Biochemist: The target is the iron-containing alcohol dehydrogenase from Kandleria vitulina.

Target sequence: MNVYKNPTCFSRWSVRPRWMKHVLSEKTVDRFVKYGVNVFNIDPSLDKMDIANKAIEETYKFFESINIPMHLREVGIDESRIDEMAHHVAINEGLDEAWVPLQEKDISDIFRASL

Starting nanobody, numbered sequentially along the chain: QVQLQESGGGLVQAGGSLRLSCAASGGDYDFRAEAWFRQAPGKAREFAAGIRIFTEYPDYEDSVKGRFTISRDNAKNTMYLQMNSLKPEDTAVYYCAAVDPFGDSYDYNENDFAYWGKGTQVTVSS

Co-folded model of the target and the binder:
């Protein structure tokens, strides 16, 4: 997909590592550990939270390395659009059906962290 | 040219607290990691505390864990070290450091750090 022609796809890639940071917890860590070990070959003997945080860092680095703009401001999105964007996601996506159920405020926090 | 400037050092009695600051200027790079190193009189410089810039995940040398808290204010491009329950053995020059923009450090090896402040003296009297 050509990221310069599809700002919505672009925004999702910029947001993904912030979503990972937002949902990481003692309850969710095992899936991040599996991801980090299998995708990035992170040492499985490390503490689980260390593995998970490293996996999130490596995800960010990977997207950056393929020239994904890592901040929403780079694609013309600023603070004024965040609440509207979060509302649209909340009414159009099954947030309560996701692996980690989210509310609209979670989405706005994640978008704001992506500016 | 990236520059790091420490502040907040000084003389404090044992059991007291200090807050060190490290302001970064002169560049637009997102460092992957920043850290505080310290050098006590007659000793090698050693890692004290580090922080991942993106995840904000901290790491601490064992002797300061539970007493020191590292944090960052990304809007001010400033790293902090809150030092509580200070002991005479915490007496040292404290340096802030950042990795090269193309580098990284998960183990906080001193040799991974490209940018260094001039240091700030912390003296803890008994």
């Amino acid at each position: 997909m050509n990221v310069y022609k599809n700002p919505t796809c672009f925004s999702r890639w910029s947001v993904r590592p912030r979503w990972m940071k937002h949902v990481l917890s003692e309850k969710t860590v095992d899936r991040f550990v599996k991801y980090g070990v299998n995708v990035f070959n992170i040492d499985p003997s490390l503490d689980k939270m260390d593995i998970a945080n490293k996996a999130i860092e490596e995800t960010y680095k990977f997207f950056e390395s393929i020239n994904i703009p890592m901040h929403l401001r780079e694609v013309g999105i600023d603070e004024s659009r965040i609440d509207e964007m979060a509302h649209h996601v909340a009414i159009n996506e099954g947030l309560d059906e996701a692996w980690v159920p989210l509310q609209e405020k979670d989405i706005s926090d994640i978008f704001r962290a992506s500016l | 040219q990236v520059q790091l400037q420490e502040s907040g050092g000084g003389l404090v009695q044992a059991g007291g607290s200090l807050r060190l600051s490290c302001a970064a200027s002169g560049g637009d790079y997102d460092f992957r990691a920043e850290a505080w190193f310290r050098q006590a009189p007659g000793k090698a410089r050693e890692f004290a505390a580090g922080i991942r810039i993106f995840t904000e995940y901290p790491d601490y040398e064992d002797s300061v864990k539970g007493r020191f808290t590292i944090s960052r204010d990304n809007a001010k491009n400033t790293m902090y070290l809150q030092m509580n329950s200070l002991k005479p053995e915490d007496t040292a020059v404290y340096y802030c450091a950042a990795v090269d923009p193309f580098g990284d450090s998960y183990d906080y090896n001193e040799n991974d750090f490209a940018y260094w402040g001039k240091g700030t003296q912390v003296t803890v009297s008994s």

Structural biologist: All structures and binding outcomes here are predictions, with no measured affinities behind them.

Biochemist: The first trial is Y106D, in the binder's CDR3. Tyr106 packs against the target's Lys54 and hydrogen-bonds to its Glu58. What happens with aspartate?

Structural biologist: It ranks far worse than the starting design, and no reliable binding pose emerges. Aspartate probably fails to replace the ring's packing surface while bringing a negative charge near the target's Glu58.

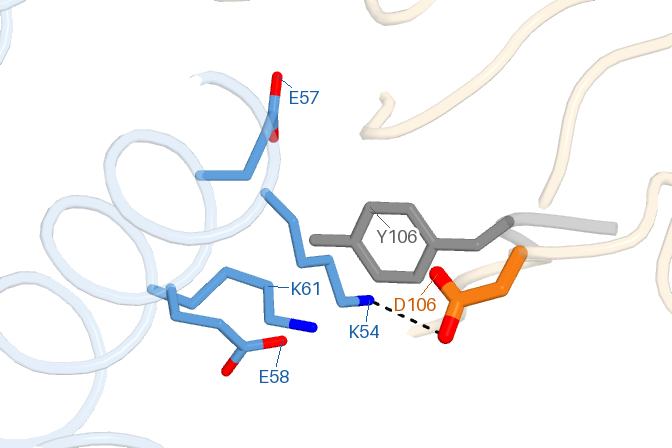
Y106D is shown near target Lys54, Glu57, Glu58 and Lys61, with the old side chain gray, the new one orange and target residues blue. Throughout, dashed lines are the polar contacts of just the one model drawn; the text counts only contacts that most of the models share.

Biochemist: What about T55S in CDR2? The binder's Thr55 rests against target Ile56 and Glu57, and hydrogen-bonds to that glutamate, partly through backbone.

Structural biologist: The calculation strongly disfavors it and cannot place the binder with confidence. Serine keeps the hydroxyl, so the missing methyl group likely matters, either for packing or for restraining the loop.

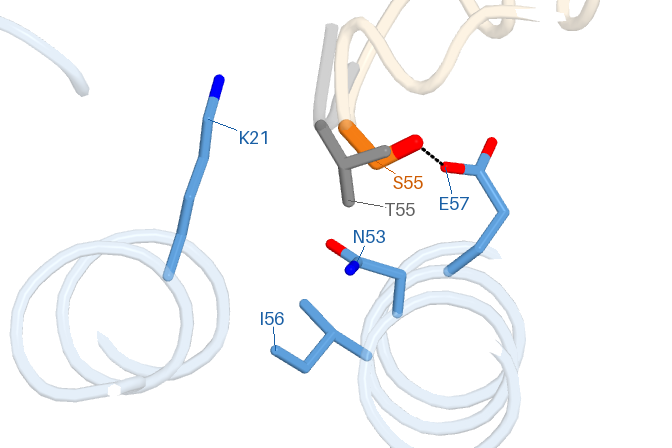
T55S is shown with target Lys21, Asn53, Ile56 and Glu57.

Biochemist: Next door is F54V. The binder's Phe54 lies against target Pro17, Arg18, Ile56, Glu57 and Tyr60, with a backbone hydrogen bond to Lys21.

Structural biologist: The modelled interaction gets much weaker, and the pose becomes uncertain. Valine is hydrophobic too, but presumably too short to span a patch that the phenyl ring covers.

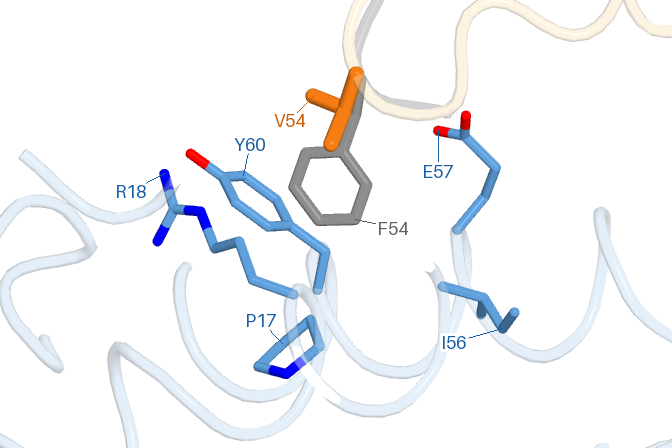
F54V is overlaid on the earlier pose, with target Pro17, Arg18, Ile56, Glu57 and Tyr60.

Biochemist: How does G103L fare? Gly103, in the binder's CDR3, has no consistent contact with the target.

Structural biologist: The predicted effect is positive, so this variant becomes the parent, the design that further substitutions build on. Leucine makes no lasting contact either, which leaves the gain unexplained. Replacing a flexible glycine might steady the loop, but that is conjecture.

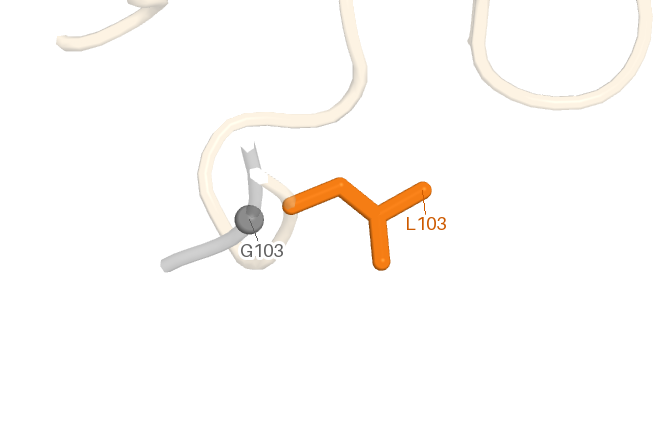
G103L is shown with no target residue close enough to draw.

Biochemist: Now F54V on this new parent, where the binder's Phe54 touches target Pro17, Arg18, Ile56 and Tyr60 and keeps its backbone bond to Lys21.

Structural biologist: Again it ranks far worse, without a dependable pose. The change in CDR3 apparently does nothing to relieve the need for a large side chain here.

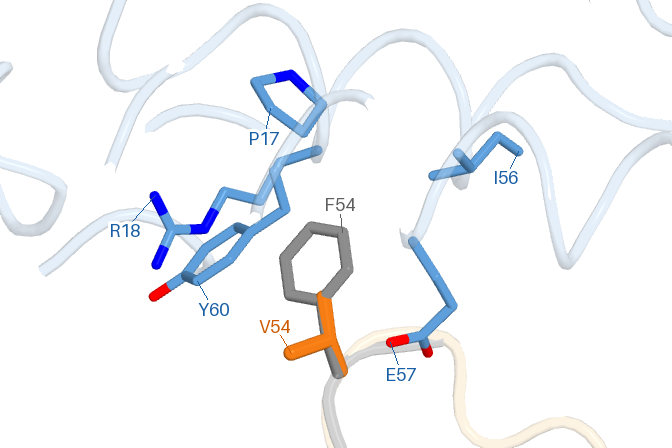
F54V is superimposed on the parent's pose beside target Pro17, Arg18, Ile56, Glu57 and Tyr60.

Biochemist: And T55Y? The binder's Thr55 still packs against target Ile56 and Glu57 and hydrogen-bonds to the latter.

Structural biologist: That is expected to hurt badly, and the binder's placement is unresolved. Tyrosine is probably too bulky so close to the target helix. Together with the serine result, this suggests a snug site where a hydroxyl alone is not enough.

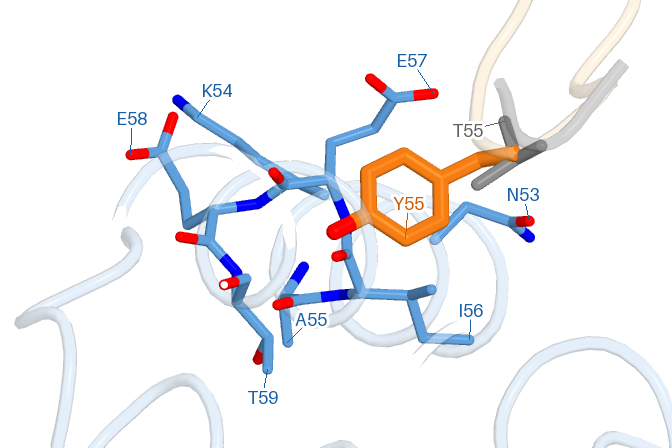
T55Y is laid onto the parent's pose beside the target segment from Asn53 to Thr59.

Biochemist: Then F54S, replacing the binder's ring that lies against target Pro17, Arg18, Ile56 and Tyr60.

Structural biologist: The predicted effect is strongly negative, with no convincing pose. Serine is small and polar, so it would likely leave that largely nonpolar surface uncovered.

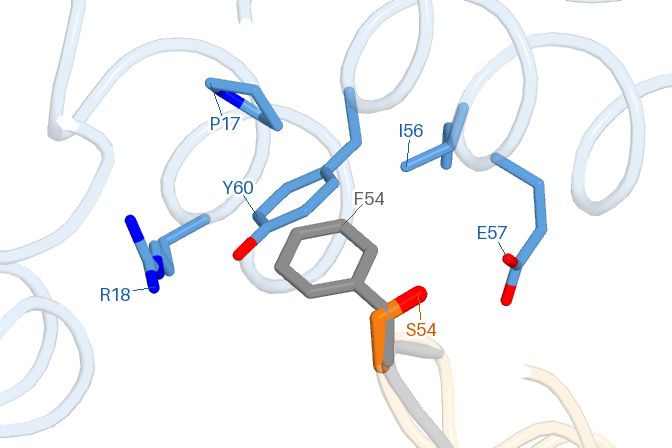
F54S is overlaid on the parent's pose, with target Pro17, Arg18, Ile56, Glu57 and Tyr60.

Biochemist: What does Y57F do? Tyr57, in the binder's CDR2, packs against target Met49, Asp50 and Asn53 and hydrogen-bonds to Asp50.

Structural biologist: It ranks worse than the parent. Phenylalanine still meets Asp50 and Asn53, but the hydrogen bond and the Met49 contact disappear. Since only the hydroxyl is removed, its bond to the acidic Asp50 appears to contribute.

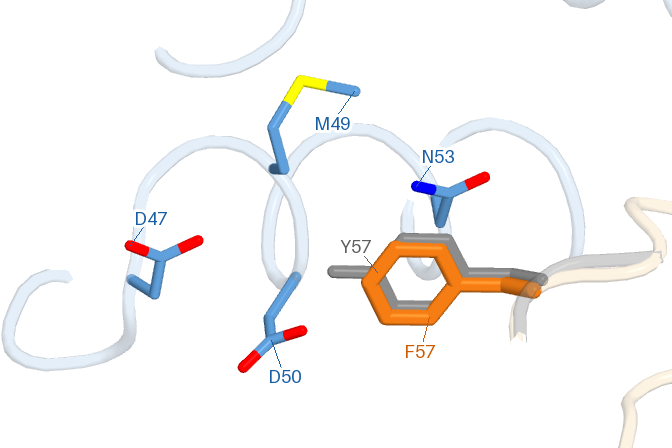
Y57F is shown with target Asp47, Met49, Asp50 and Asn53.

Biochemist: Consider F54Q, again at the binder position that covers target Pro17, Arg18, Ile56 and Tyr60.

Structural biologist: The calculation disfavors it heavily and settles on no trustworthy pose. Glutamine reaches farther than valine or serine, but it is flexible and polar. What all three lack is a broad hydrophobic face, which seems to be the requirement.

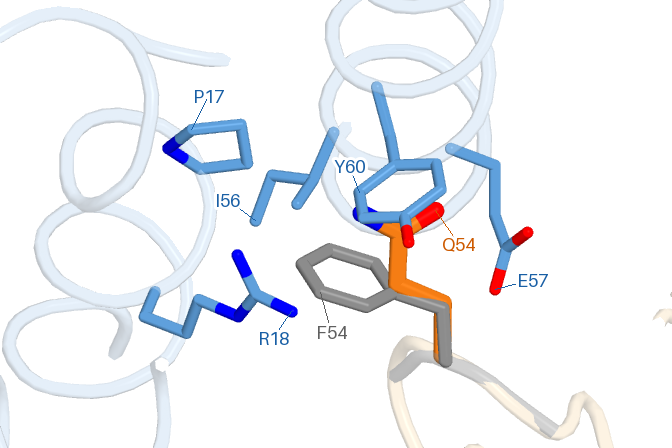
F54Q is placed on the parent's pose among target Pro17, Arg18, Ile56, Glu57 and Tyr60.

Biochemist: Back in CDR3, what about D100T? The binder's Asp100 makes no stable contact with the target.

Structural biologist: The modelled interaction gets stronger, and D100T joins G103L in the parent. Thr100 stays out of contact, but the binder's Phe102 now packs against target Glu57, Tyr60 and Lys61. Meanwhile, binder Arg32 stops packing on Lys61, and binder Thr55 loses its hydrogen bonds to Glu57. The loop may have resettled so that the new aromatic packing outweighs those losses.

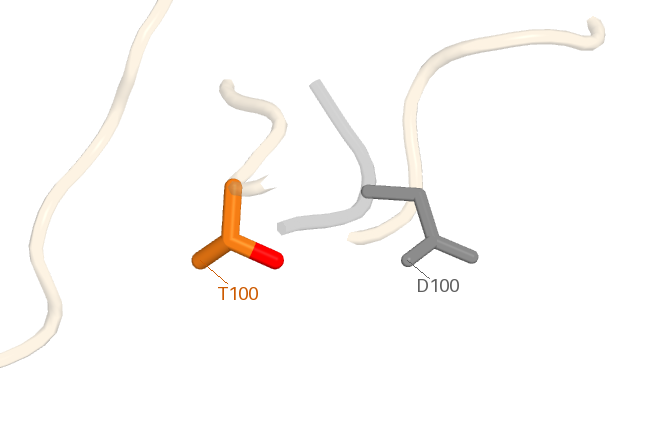
D100T is shown with the old binder laid onto the new pose and no target residue near enough to draw.

Biochemist: Its neighbor Val99 also lacks any steady contact with the target. What comes of V99T?

Structural biologist: This one ranks far below the parent. Thr99 remains off the interface, yet binder Phe102 leaves target Glu57 and Tyr60, and binder Tyr57 loses a hydrogen bond to the backbone of target Asp50. Binder Asp104 also comes near the like-charged target Glu58. Binder Thr55 gains packing on target Asn53 and a hydrogen bond to Glu57, evidently too little to compensate. Valine and threonine have similar shapes, so a nonpolar side chain may be needed to support the loop.

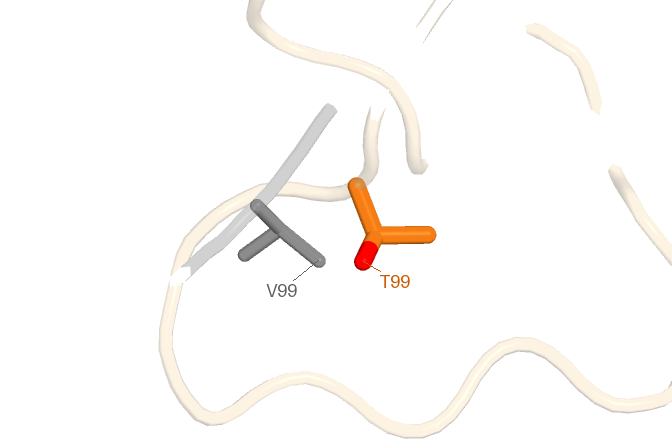
V99T is shown with no target residue within drawing range.

Biochemist: How about F102E? In the parent, the binder's Phe102 sits against target Glu57, Tyr60 and Lys61.

Structural biologist: The modelled interaction weakens sharply. Glu102 holds no contact, and binder Asp104 loses its salt bridge to target Lys61. Binder Thr55 regains hydrogen bonds to target Glu57, and binder Tyr106 packs on that residue, without rescuing the design. Despite the nearby lysine, the site seems to prefer a ring, and Glu57 may repel an incoming carboxylate.

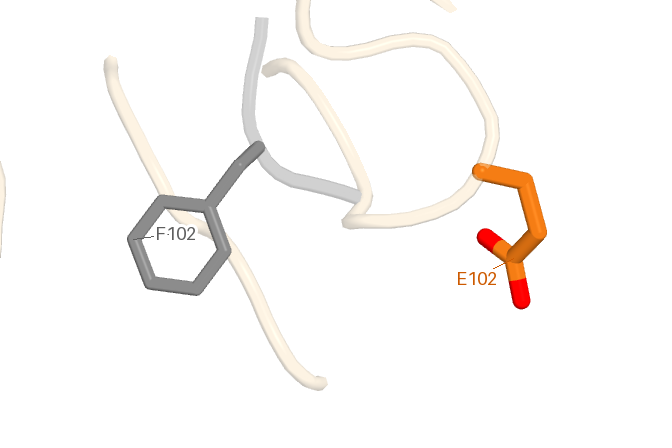
F102E is shown with the old binder overlaid on the new pose and no target residue close enough to include.

Biochemist: Next comes Y57Q. The binder's Tyr57 packs against target Met49, Asp50 and Asn53, hydrogen-bonding to both the side chain and backbone of Asp50.

Structural biologist: It is expected to hurt greatly, and the prediction offers no credible pose. Glutamine can form hydrogen bonds, but it probably cannot reproduce the rigid packing surface that positions tyrosine's hydroxyl.

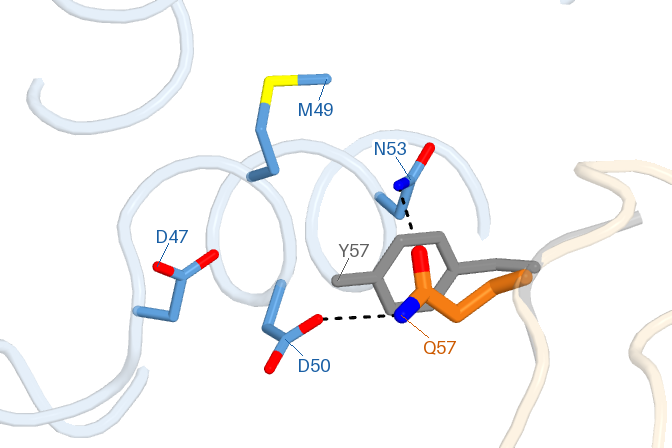
Y57Q is shown beside target Asp47, Met49, Asp50 and Asn53.

Biochemist: And P101E? Pro101, in the binder's CDR3, has no persistent contact with the target.

Structural biologist: The calculation favors it, so the parent now carries G103L+D100T+P101E. Glu101 makes no steady contact, and no contacts change elsewhere, so they do not explain the result. Releasing proline's backbone constraint is one possibility. Glutamate's effect clearly depends on position, given how it fares one residue along.

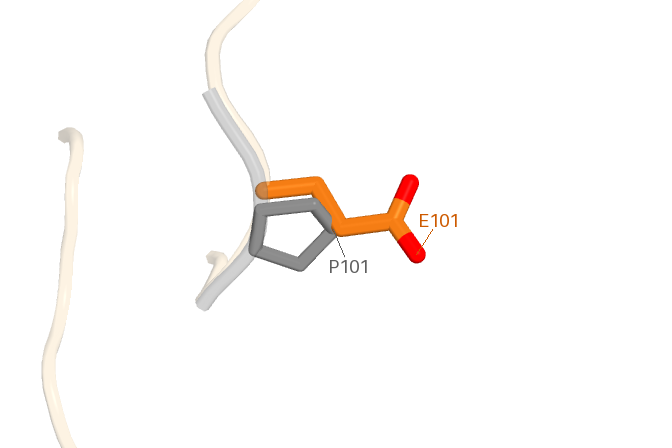
P101E is shown with no target residue near enough to appear.

Biochemist: What happens with Y106G? In this parent, the binder's Tyr106 packs against target Ile42, Leu46 and Lys54.

Structural biologist: The predicted effect is negative. Glycine only grazes Lys54, and binder Thr55 loses its packing on target Glu57. As with aspartate, losing the ring is the likely cost. The milder drop could reflect glycine's lack of charge, although the parents differ.

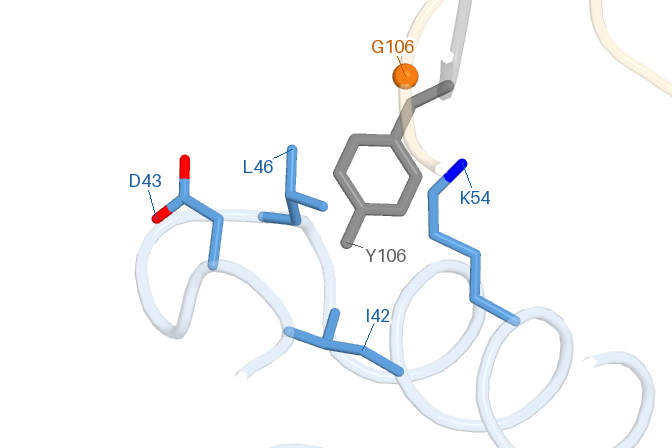
Y106G is shown with target Ile42, Asp43, Leu46 and Lys54.

Biochemist: Take Y57V. The binder's Tyr57 still lies along target Met49, Asp50 and Asn53, with its hydrogen bonds to Asp50.

Structural biologist: It ranks worse. Valine reaches only Asn53, and binder Thr55 trades packing on target Glu57 for Asn53. Valine and phenylalanine both keep some nonpolar packing, perhaps explaining why they cost less than glutamine. Tyrosine seems best suited because it combines that packing with bonds to Asp50.

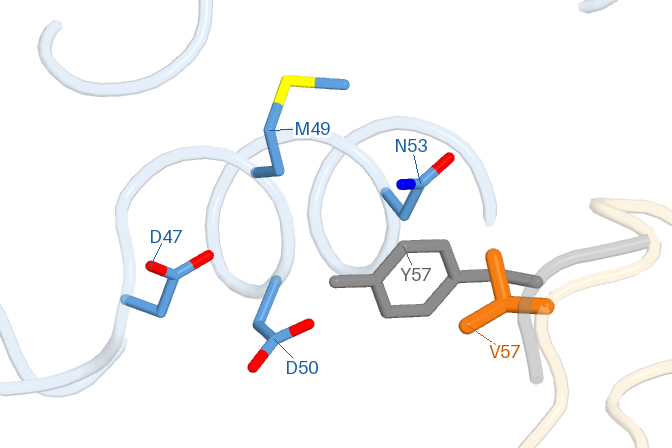
Y57V is shown near target Asp47, Met49, Asp50 and Asn53.

Biochemist: What about T55G? Here the binder's Thr55 packs against target Ile56 and Glu57, without its earlier hydrogen bonds.

Structural biologist: The modelled interaction becomes much weaker. Gly55 has no steady contact, binder Phe54 loses its backbone bond to target Lys21, and binder Tyr57 loses its packing and backbone bond with target Asp50. Binder Asp30 picks up hydrogen bonds to target Tyr60 and His71, suggesting a shifted pose. Threonine's compact, branched shape probably helps seat the surrounding CDR2 residues.

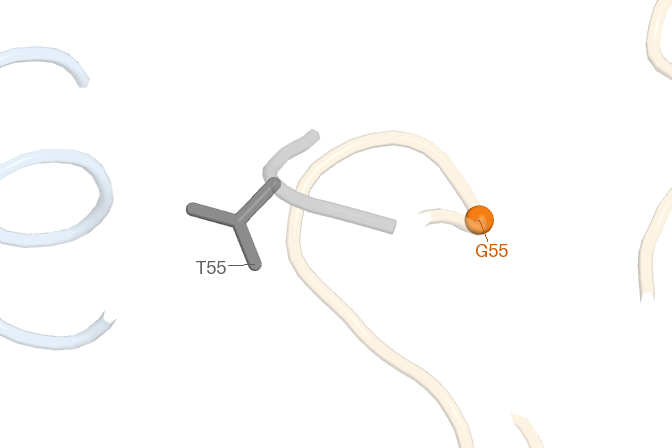
T55G is shown with the old binder laid onto the new pose and no target residue in drawing range.

Biochemist: Which design comes out best overall?

Structural biologist: The one carrying G103L+D100T+P101E. It ranks far better than the start, and its interface is predicted with confidence.

Final sequence: QVQLQESGGGLVQAGGSLRLSCAASGGDYDFRAEAWFRQAPGKAREFAAGIRIFTEYPDYEDSVKGRFTISRDNAKNTMYLQMNSLKPEDTAVYYCAAVTEFLDSYDYNENDFAYWGKGTQVTVSS

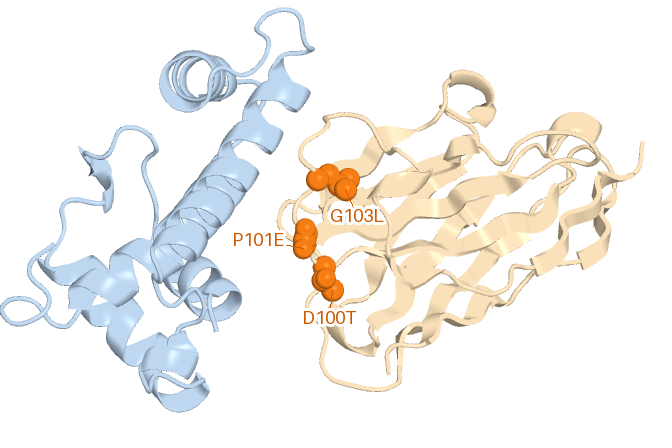
The whole final complex is shown with the target pale blue, the binder pale orange and side chains that differ from the start as orange spheres.

Biochemist: So what does this target want from a binder?

Structural biologist: The predictions favor aromatic packing on a mostly helical surface. In CDR2, that means Phe54 against target Pro17, Arg18, Ile56 and Tyr60, and Tyr57 with its hydroxyl available to target Asp50. Between them belongs the compact Thr55, against target Ile56 and Glu57. In CDR3, they favor Phe102 on target Glu57, Tyr60 and Lys61, and Tyr106 on target Ile42, Leu46 and Lys54.

Modelled salt bridges accompany that packing: binder Arg32 with target Glu64, binder Arg52 with target Glu57, binder Glu56 with target Lys21, and binder Asp104 with target Lys61. No trial substitutes these residues, so their individual worth is unknown.

The predicted gains all come from CDR3 residues without steady target contact, namely Thr100, Glu101 and Leu103, possibly through loop shape. That does not make every such position free to change, since Val99 is favored over threonine. The calculations argue against replacing the interface rings with small or polar side chains, putting acids at binder positions 102 or 106, and either shrinking or enlarging Thr55.